Designing a minibinder against nitrogen regulatory protein

The target is nitrogen regulatory protein: MKFADLLKPEAVKLVTAASSKKRLMHDVADLAESAYDLPSQEIVEALMERETLGPTGVGHGVALPHARIRGLKSVVGAFLALEKPVDFDSVDRQPVDLVFALFAPEEAGVEHLKALALVSRNLREASLCAKLRANRDAATLYTILTEQESVQAA

The starting binder is: SEEEFRENIEELFEFVREILAEGEVDLAEMFLNDVAEVVEDRPEFRADVEEAEEAIRELREQQQ

Co-folded model of the target and the binder:
Amino acid sequence: MKFADLLKPEAVKLVTAASSKKRLMHDVADLAESAYDLPSQEIVEALMERETLGPTGVGHGVALPHARIRGLKSVVGAFLALEKPVDFDSVDRQPVDLVFALFAPEEAGVEHLKALALVSRNLREASLCAKLRANRDAATLYTILTEQESVQAA
Amino acid sequence: SEEEFRENIEELFEFVREILAEGEVDLAEMFLNDVAEVVEDRPEFRADVEEAEEAIRELREQQQ
């Protein structure tokens, strides 16, 4: 499984800011609706419901909001970068500027968590996050994310 | 297949242990809760869930 399996180019967006965590969830849902033709209101509700079970801000300015969504056939992602970080109740209490949202079919619990682990491992790499933060262009962000491939020959 | 399911679950527990080894206790608990839900009807994984829960409790106490 690779980022290119999870992410369409149109599911990558850069925004200046979000006024709140809730506004950010709406921005993520709007991105997912645009990219995958998913119902944005249902996405917001599912993301906010998951957040009540515990924060999905995983530290170092990264959030991984995630939920199972009715009608999906596969696990899909949406990436949103903010020029101005927003308070997200992250585990390390730092504001968030890199958001990778994941949406899965209701019956795909294992595949959902495998995707979440993959994304979490990569977005804990400081070098990847530095590249993402240094670029203010959605197409470049997509390229940076989808070129994360291990090469066997070191 | 059943073998693929087991292998995938073992990988998810390995990820929880990686997060715990880095001291990321709250993140580990979130992932473990999600994994525990997926395996809630699989008693062969109960010991793995309980072991991870105990490790989380011990690390939280050390970090107080």
């Amino acid at each position: 499984m690779k980022f290119a399996d999870l992410l369409k180019p149109e599911a990558v967006k850069l925004v200046t800011a979000a006024s709140s965590k809730k506004r950010l969830m709406h921005d993520v849902a709007d991105l997912a609706e645009s990219a995958y033709d998913l119902p944005s209101q249902e996405i917001v509700e599912a993301l906010m419901e998951r957040e009540t079970l515990g924060p999905t801000g995983v530290g170092h300015g990264v959030a991984l909001p995630h939920a199972r969504i009715r009608g999906l056939k596969s696990v899909v992602g949406a990436f949103l970068a903010l020029e101005k970080p927003v308070d997200f109740d992250s585990v390390d209490r730092q504001p968030v500027d890199l958001v990778f949202a994941l949406f899965a079919p209701e019956e795909a619990g294992v595949e959902h968590l495998k995707a979440l682990a993959l994304v979490s491992r990569n977005l804990r790499e400081a070098s990847l996050c530095a590249k993402l933060r240094a670029n203010r262009d959605a197409a470049t962000l997509y390229t940076i994310l989808t070129e994360q491939e291990s090469v066997q020959a070191a | 297949s059943e073998e693929e399911f087991r292998e995938n679950i073992e990988e998810l527990f390995e990820f929880v242990r990686e997060i715990l080894a880095e001291g990321e206790v709250d993140l580990a608990e979130m992932f473990l809760n999600d994994v525990a839900e997926v395996v809630e009807d699989r008693p062969e994984f109960r010991a793995d869930v309980e072991e991870a829960e105990e490790a989380i409790r011990e690390l939280r106490e050390q970090q107080q």

Every structure and outcome here is a computer prediction, and none comes from a laboratory measurement.

1. The first candidate makes two mutations in the binder's second helix, Met30→Gln and Phe31→Gln, and is predicted to destabilize the complex greatly. Met30 rests against target Thr56, and Phe31 against target Leu116 and Ala117. Gln30 instead hydrogen-bonds to target Arg50 and the Pro55 backbone, while Gln31 only grazes Leu116. Binder Asp34 also loses its bonds to target Arg50 and His66. The new hydrogen bonds probably cannot repay these losses, and the starting binder remains the working design.

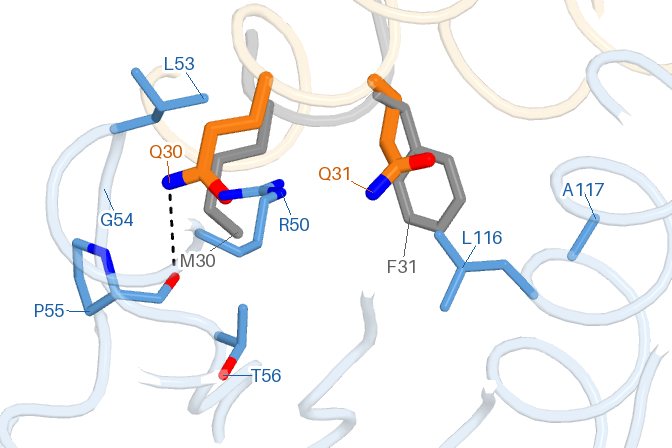
Met30→Gln and Phe31→Gln, with old side chains in gray, new ones in orange, and target residues, including Arg50, Thr56 and Leu116, in blue. The close-ups each come from a single predicted structure, whose polar contacts are dashed; the text goes by what most predictions agree on, which may be fewer bonds.

2. Val35→Arg, further along that helix, is predicted to destabilize the complex. Either side chain merely brushes target Leu113, so arginine brings a charge near a hydrophobic residue without finding a partner. That may be the cost, along with binder Asp34 leaving Leu113 and binder Glu18 losing its salt bridge to target Arg121.

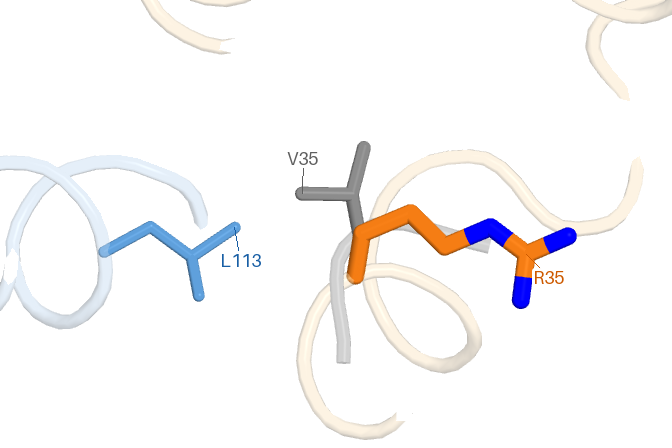
Val35→Arg beside target Leu113.

3. With Glu22→Gln in the first helix and Phe31→Val in the second, predicted stability is about unchanged. Glu22 has no steady partner, whereas Gln22 hydrogen-bonds to target Arg124. The small valine gives up most of the ring's contact with target Leu116 and Ala117. A gain and a loss may cancel here, and neither mutation is kept.

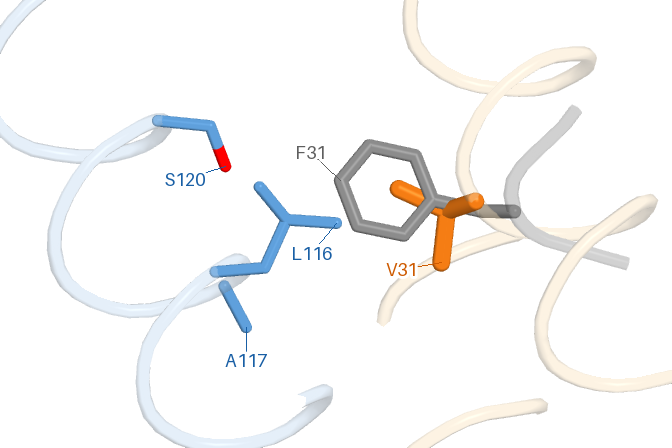
Phe31→Val with target Leu116, Ala117 and Ser120.

4. Pairing Asn8→Ile in the first helix with Met30→Asp is expected to destabilize the complex. Ile8 touches target Val110 and Lys114 but cannot keep asparagine's hydrogen bond to the lysine. Asp30 abandons target Thr56 for a salt bridge with target Arg50, while binder Asp34 loses its own bridge to that arginine. The aspartates may compete, although either mutation could be responsible.

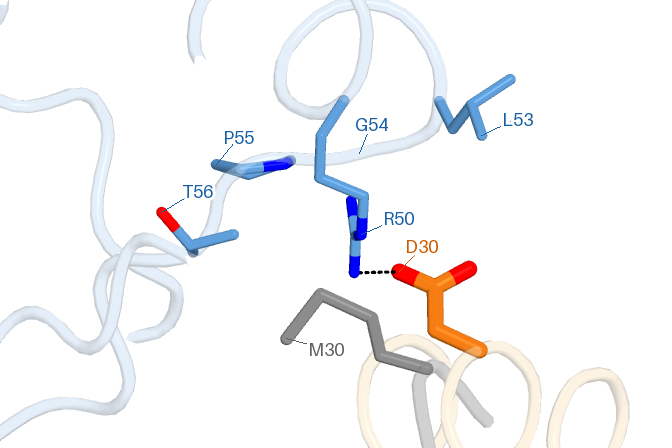
Met30→Asp near target Arg50, Pro55 and Thr56.

5. Phe31→Ile alone leaves the modelled complex about as stable as before. Isoleucine keeps contact with target Leu116 but not Ala117, and binder Val38 gains contact with target Leu113. A smaller hydrophobic side chain apparently suffices here, but with no advantage to it, Phe31 stays.

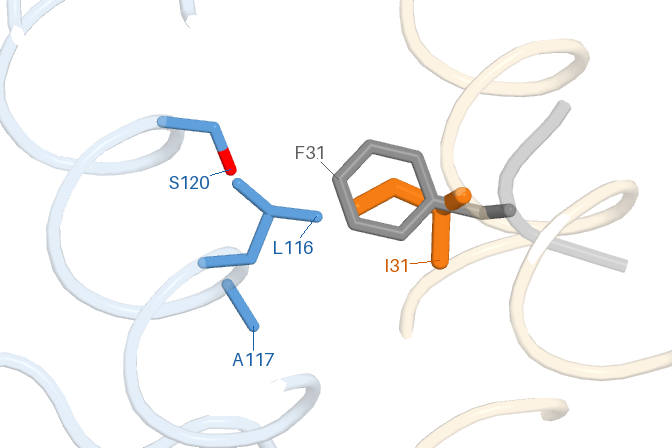
Phe31→Ile alongside target Leu116, Ala117 and Ser120.

6. The next candidate combines Asn8→Arg and Ile9→Leu in the first helix, with no clear effect on predicted stability. Leu9 sits against target Val110, which Ile9 scarcely reaches. Arg8 still touches Val110, but replaces the hydrogen bond to target Lys114 with a nearby positive charge. Closer packing may offset the repulsion, and the working design is unchanged.

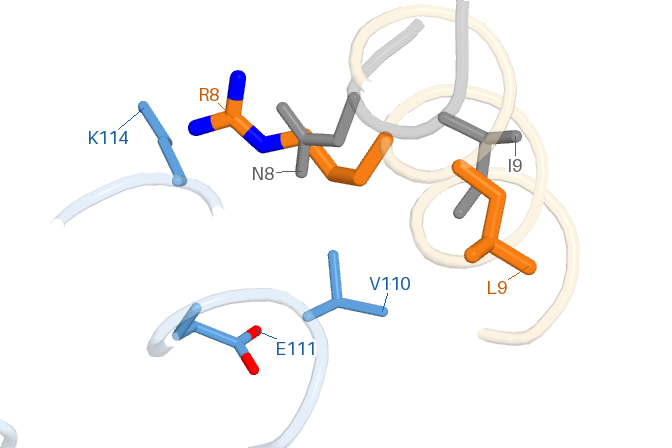
Asn8→Arg and Ile9→Leu with target Val110, Glu111 and Lys114.

7. When Asn8→Arg comes with Phe31→Trp, the prediction is a destabilized complex. Arg8 again lies near the like charge of target Lys114. Trp31 keeps phenylalanine's contacts with target Leu116 and Ala117 and adds Leu113. The larger ring may fit awkwardly, or the repulsion may go uncompensated without binder Leu9. This pair cannot tell us which.

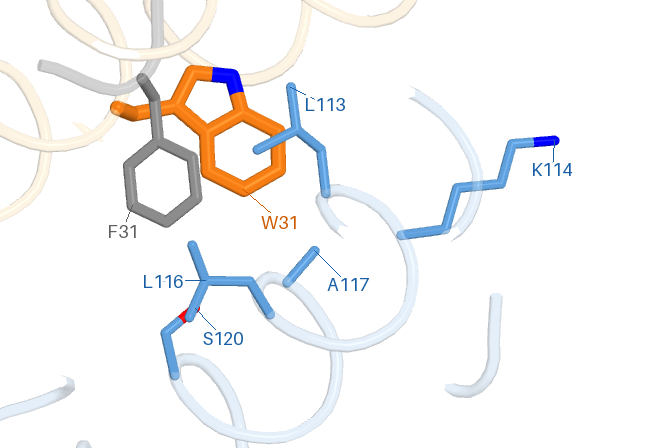
Phe31→Trp among target Leu113, Leu116 and Ala117.

8. Glu24→Gln, in the loop between the first two helices, is predicted neither to stabilize nor to destabilize the complex. A glancing contact with target His60 gives way to an equally faint one with target Arg124. The charge seems to matter little here, and the mutation is set aside.

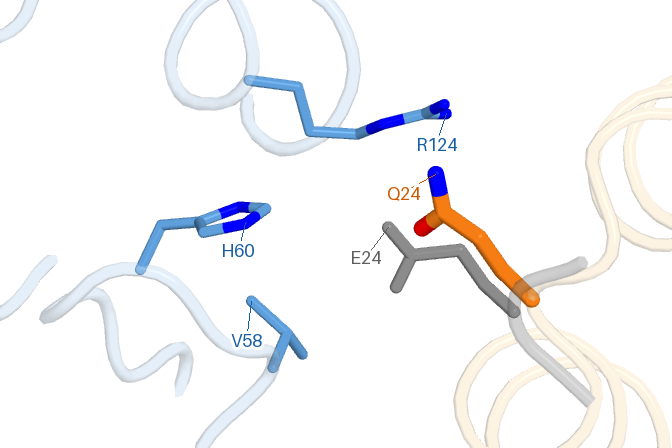
Glu24→Gln near target Val58, His60 and Arg124.

9. Met30→Tyr is computed to destabilize the complex. Tyrosine keeps methionine's contact with target Thr56, adds Arg50, Val58 and His66, and hydrogen-bonds to His66 and the target's Leu64 backbone. These richer contacts do not explain the result. Perhaps a rigid ring suits this site less well than a flexible chain.

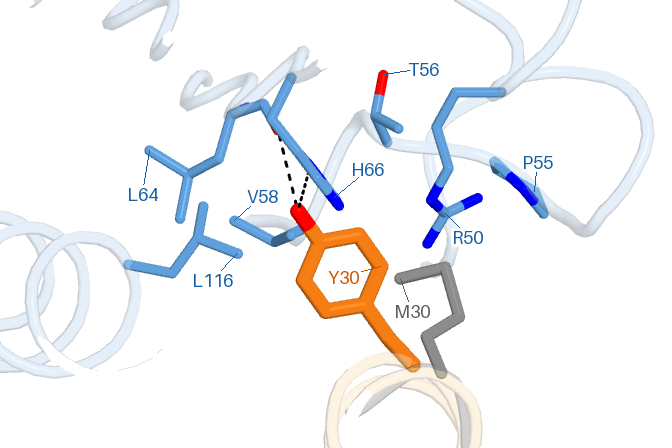
Met30→Tyr with target Arg50, Thr56, Val58, Leu64 and His66.

10. Predicted stability holds about level with Leu12→Asn, in the first helix. Asparagine lies against target Leu113 as leucine does. Elsewhere, binder Asn8 loses its hydrogen bond to target Lys114, while binder Glu24 gains one to target His60. The position appears to tolerate a polar residue, but Leu12 is retained.

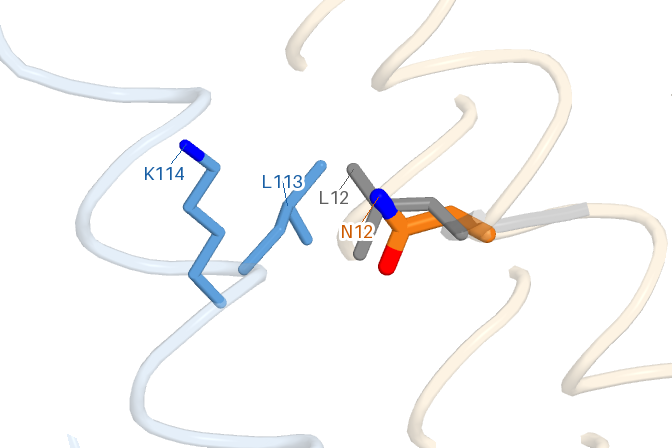
Leu12→Asn beside target Leu113 and Lys114.

11. Asn33→Thr, in the second helix, is predicted to stabilize the complex. Asparagine makes no lasting contact, whereas threonine settles against target Leu53. Its methyl group plausibly offers the leucine a small hydrophobic surface that the amide cannot. This candidate becomes the working design, and Thr33 is carried forward.

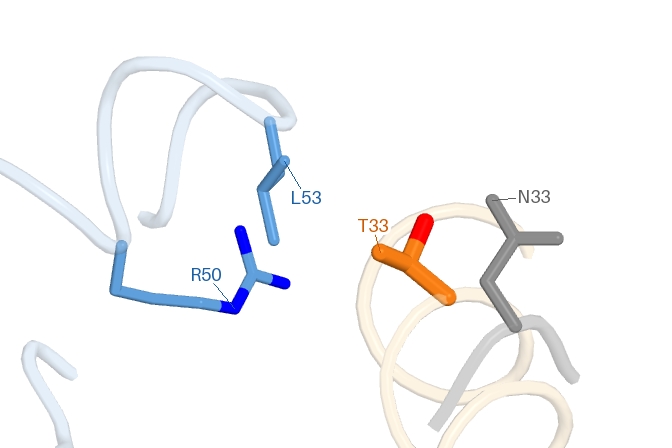
Asn33→Thr with target Arg50 and Leu53.

12. Together, Met30→Leu and Asp34→Ser are predicted to destabilize the complex severely. In the new working design, Met30 nestles among target Thr56, Val58, Leu64, His66 and Leu116, and its backbone hydrogen-bonds to target Arg50. The branched leucine keeps only Thr56. Serine, short and neutral, still touches target Leu113 but loses aspartate's salt bridge to Arg50 and hydrogen bond to His66. Binder Thr33 also parts from target Leu53. Both mutations probably contribute, though their shares are unknown.

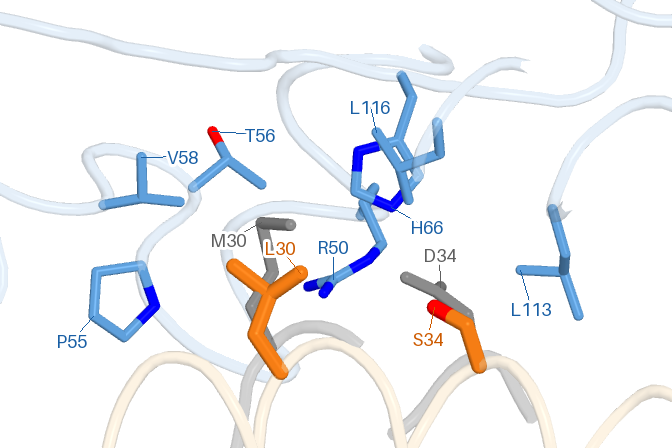
Met30→Leu and Asp34→Ser among target Arg50, Thr56, His66 and Leu113.

13. Asn8→Asp makes little difference to computed stability. Both side chains touch target Val110 and Lys114, and the hydrogen bond to the lysine becomes a salt bridge. The cost of drawing charged groups away from water may cancel the added attraction. The working design stays as it is.

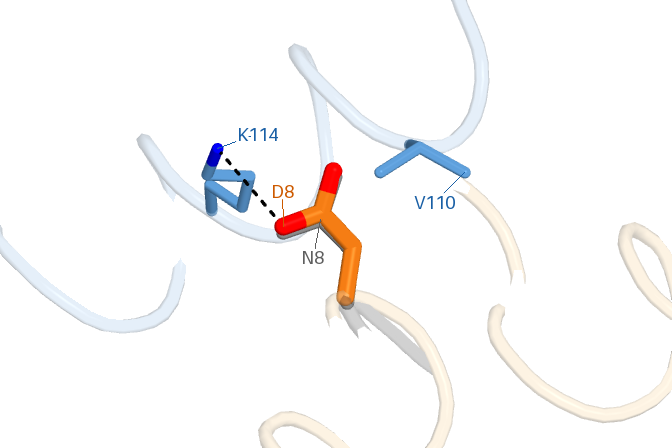
Asn8→Asp beside target Val110 and Lys114.

14. Combining Asn8→Asp with Phe15→Tyr, also in the first helix, is expected to stabilize the complex. Asp8 again pairs with target Lys114. Phe15 lies across target Ala117, Ser120 and Arg121, and tyrosine stays against Ala117 and Arg121 while hydrogen-bonding to Ser120 and the Arg121 backbone. The gain comes even though binder Asp26 now sits near the like charge of target Asp92. Since Asp8 alone changes little, tyrosine's hydroxyl is the likely cause, possibly with help from the aspartate. Both mutations enter the working design.

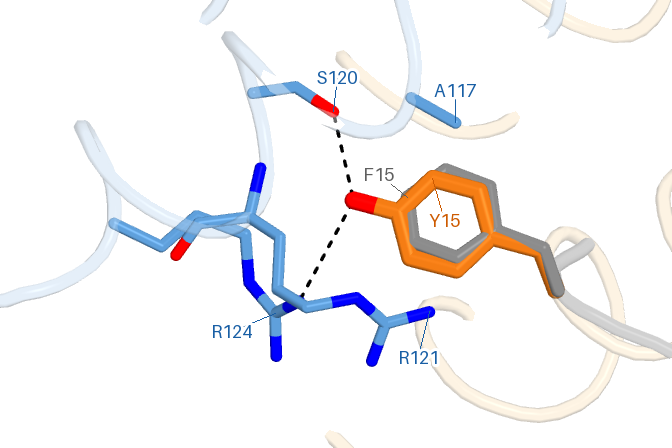
Phe15→Tyr with target Ala117, Ser120, Arg121 and Arg124.

15. After Glu22→Asp, the complex is predicted to be about equally stable. Both acids form a salt bridge with target Arg124, whose long, flexible side chain can presumably accommodate the shorter partner. Glu22 stays.

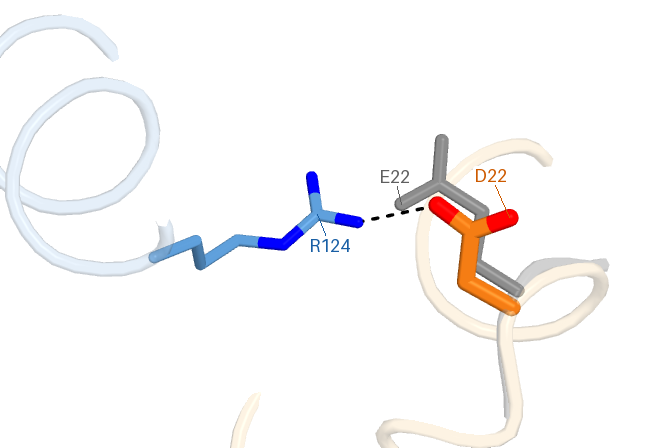
Glu22→Asp beside target Arg124.

16. A candidate carrying Leu12→Phe and, in the third helix, Glu44→Asp shows no clear shift in modelled stability. Phe12 keeps leucine's contact with target Leu113 and reaches Ala117, while neither acid at position 44 engages the target. Binder Glu24 and Asp26 lose their respective contacts with target His60 and Val58, which may offset the added packing. Neither mutation is adopted.

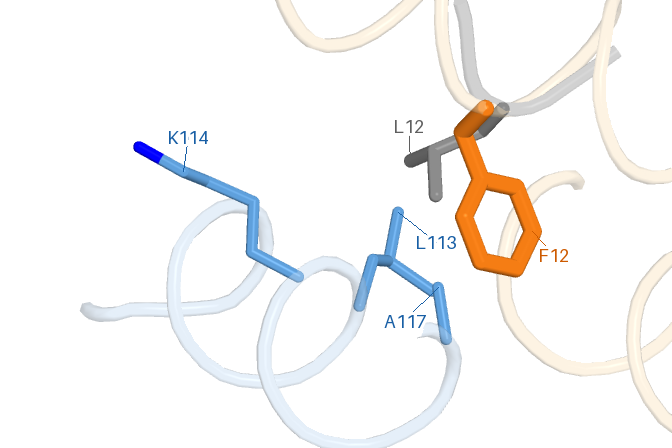
Leu12→Phe with target Leu113, Lys114 and Ala117.

17. Glu61→Ala, in the third helix, is predicted to leave stability essentially unchanged. Neither residue makes steady contact with the target, which probably explains the indifference, and the mutation is not kept.

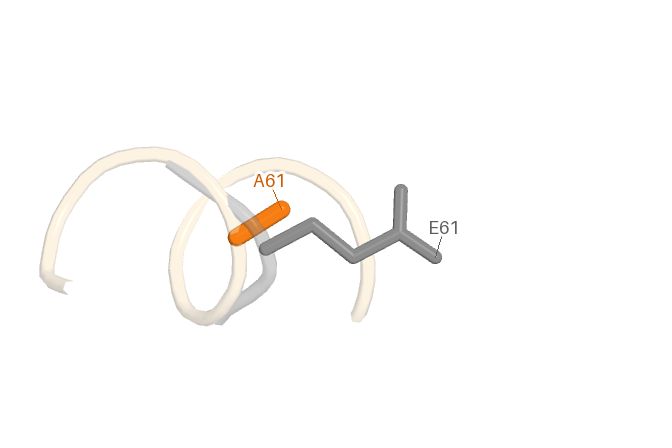
Glu61→Ala, with no target residue near enough to be drawn.

The best design overall carries Asn8→Asp, Phe15→Tyr and Asn33→Thr. It is predicted to form a far more stable complex than the starting binder, and its interface is modelled with confidence.

Its sequence is: SEEEFREDIEELFEYVREILAEGEVDLAEMFLTDVAEVVEDRPEFRADVEEAEEAIRELREQQQ

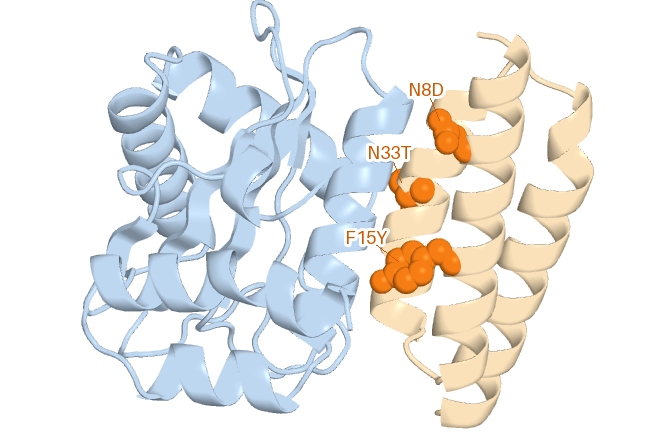
The whole final complex, with the target in pale blue, the binder in pale orange, and side chains that differ from the start as orange spheres.

So what does this target want from a binder? The predictions favor an interface carried by the first two helices. On the second, they favor a flexible, hydrophobic methionine at 30, an aspartate at 34 to engage target Arg50 and His66, and a threonine at 33 to meet target Leu53. Binder position 31 suits a hydrophobic side chain against target Leu116, with phenylalanine and isoleucine doing about equally well.

On the first helix, they favor tyrosine at 15, combining ring contact with hydrogen bonds to target Ser120 and the Arg121 backbone. Acids at binder positions 8, 18 and 22 complement target Lys114, Arg121 and Arg124, although the salt bridge from position 8 brings no clear gain alone. Binder position 12 is tolerant, and the mutations tried in the loop and third helix show little effect.

The predictions argue against replacing binder Met30, since every candidate that does so fares worse, most of all when Phe31 also becomes glutamine or Asp34 becomes serine. They also disfavor arginine at binder position 35, and arginine at 8 combined with tryptophan at 31. A larger side chain that touches more of this target does not necessarily improve predicted binding.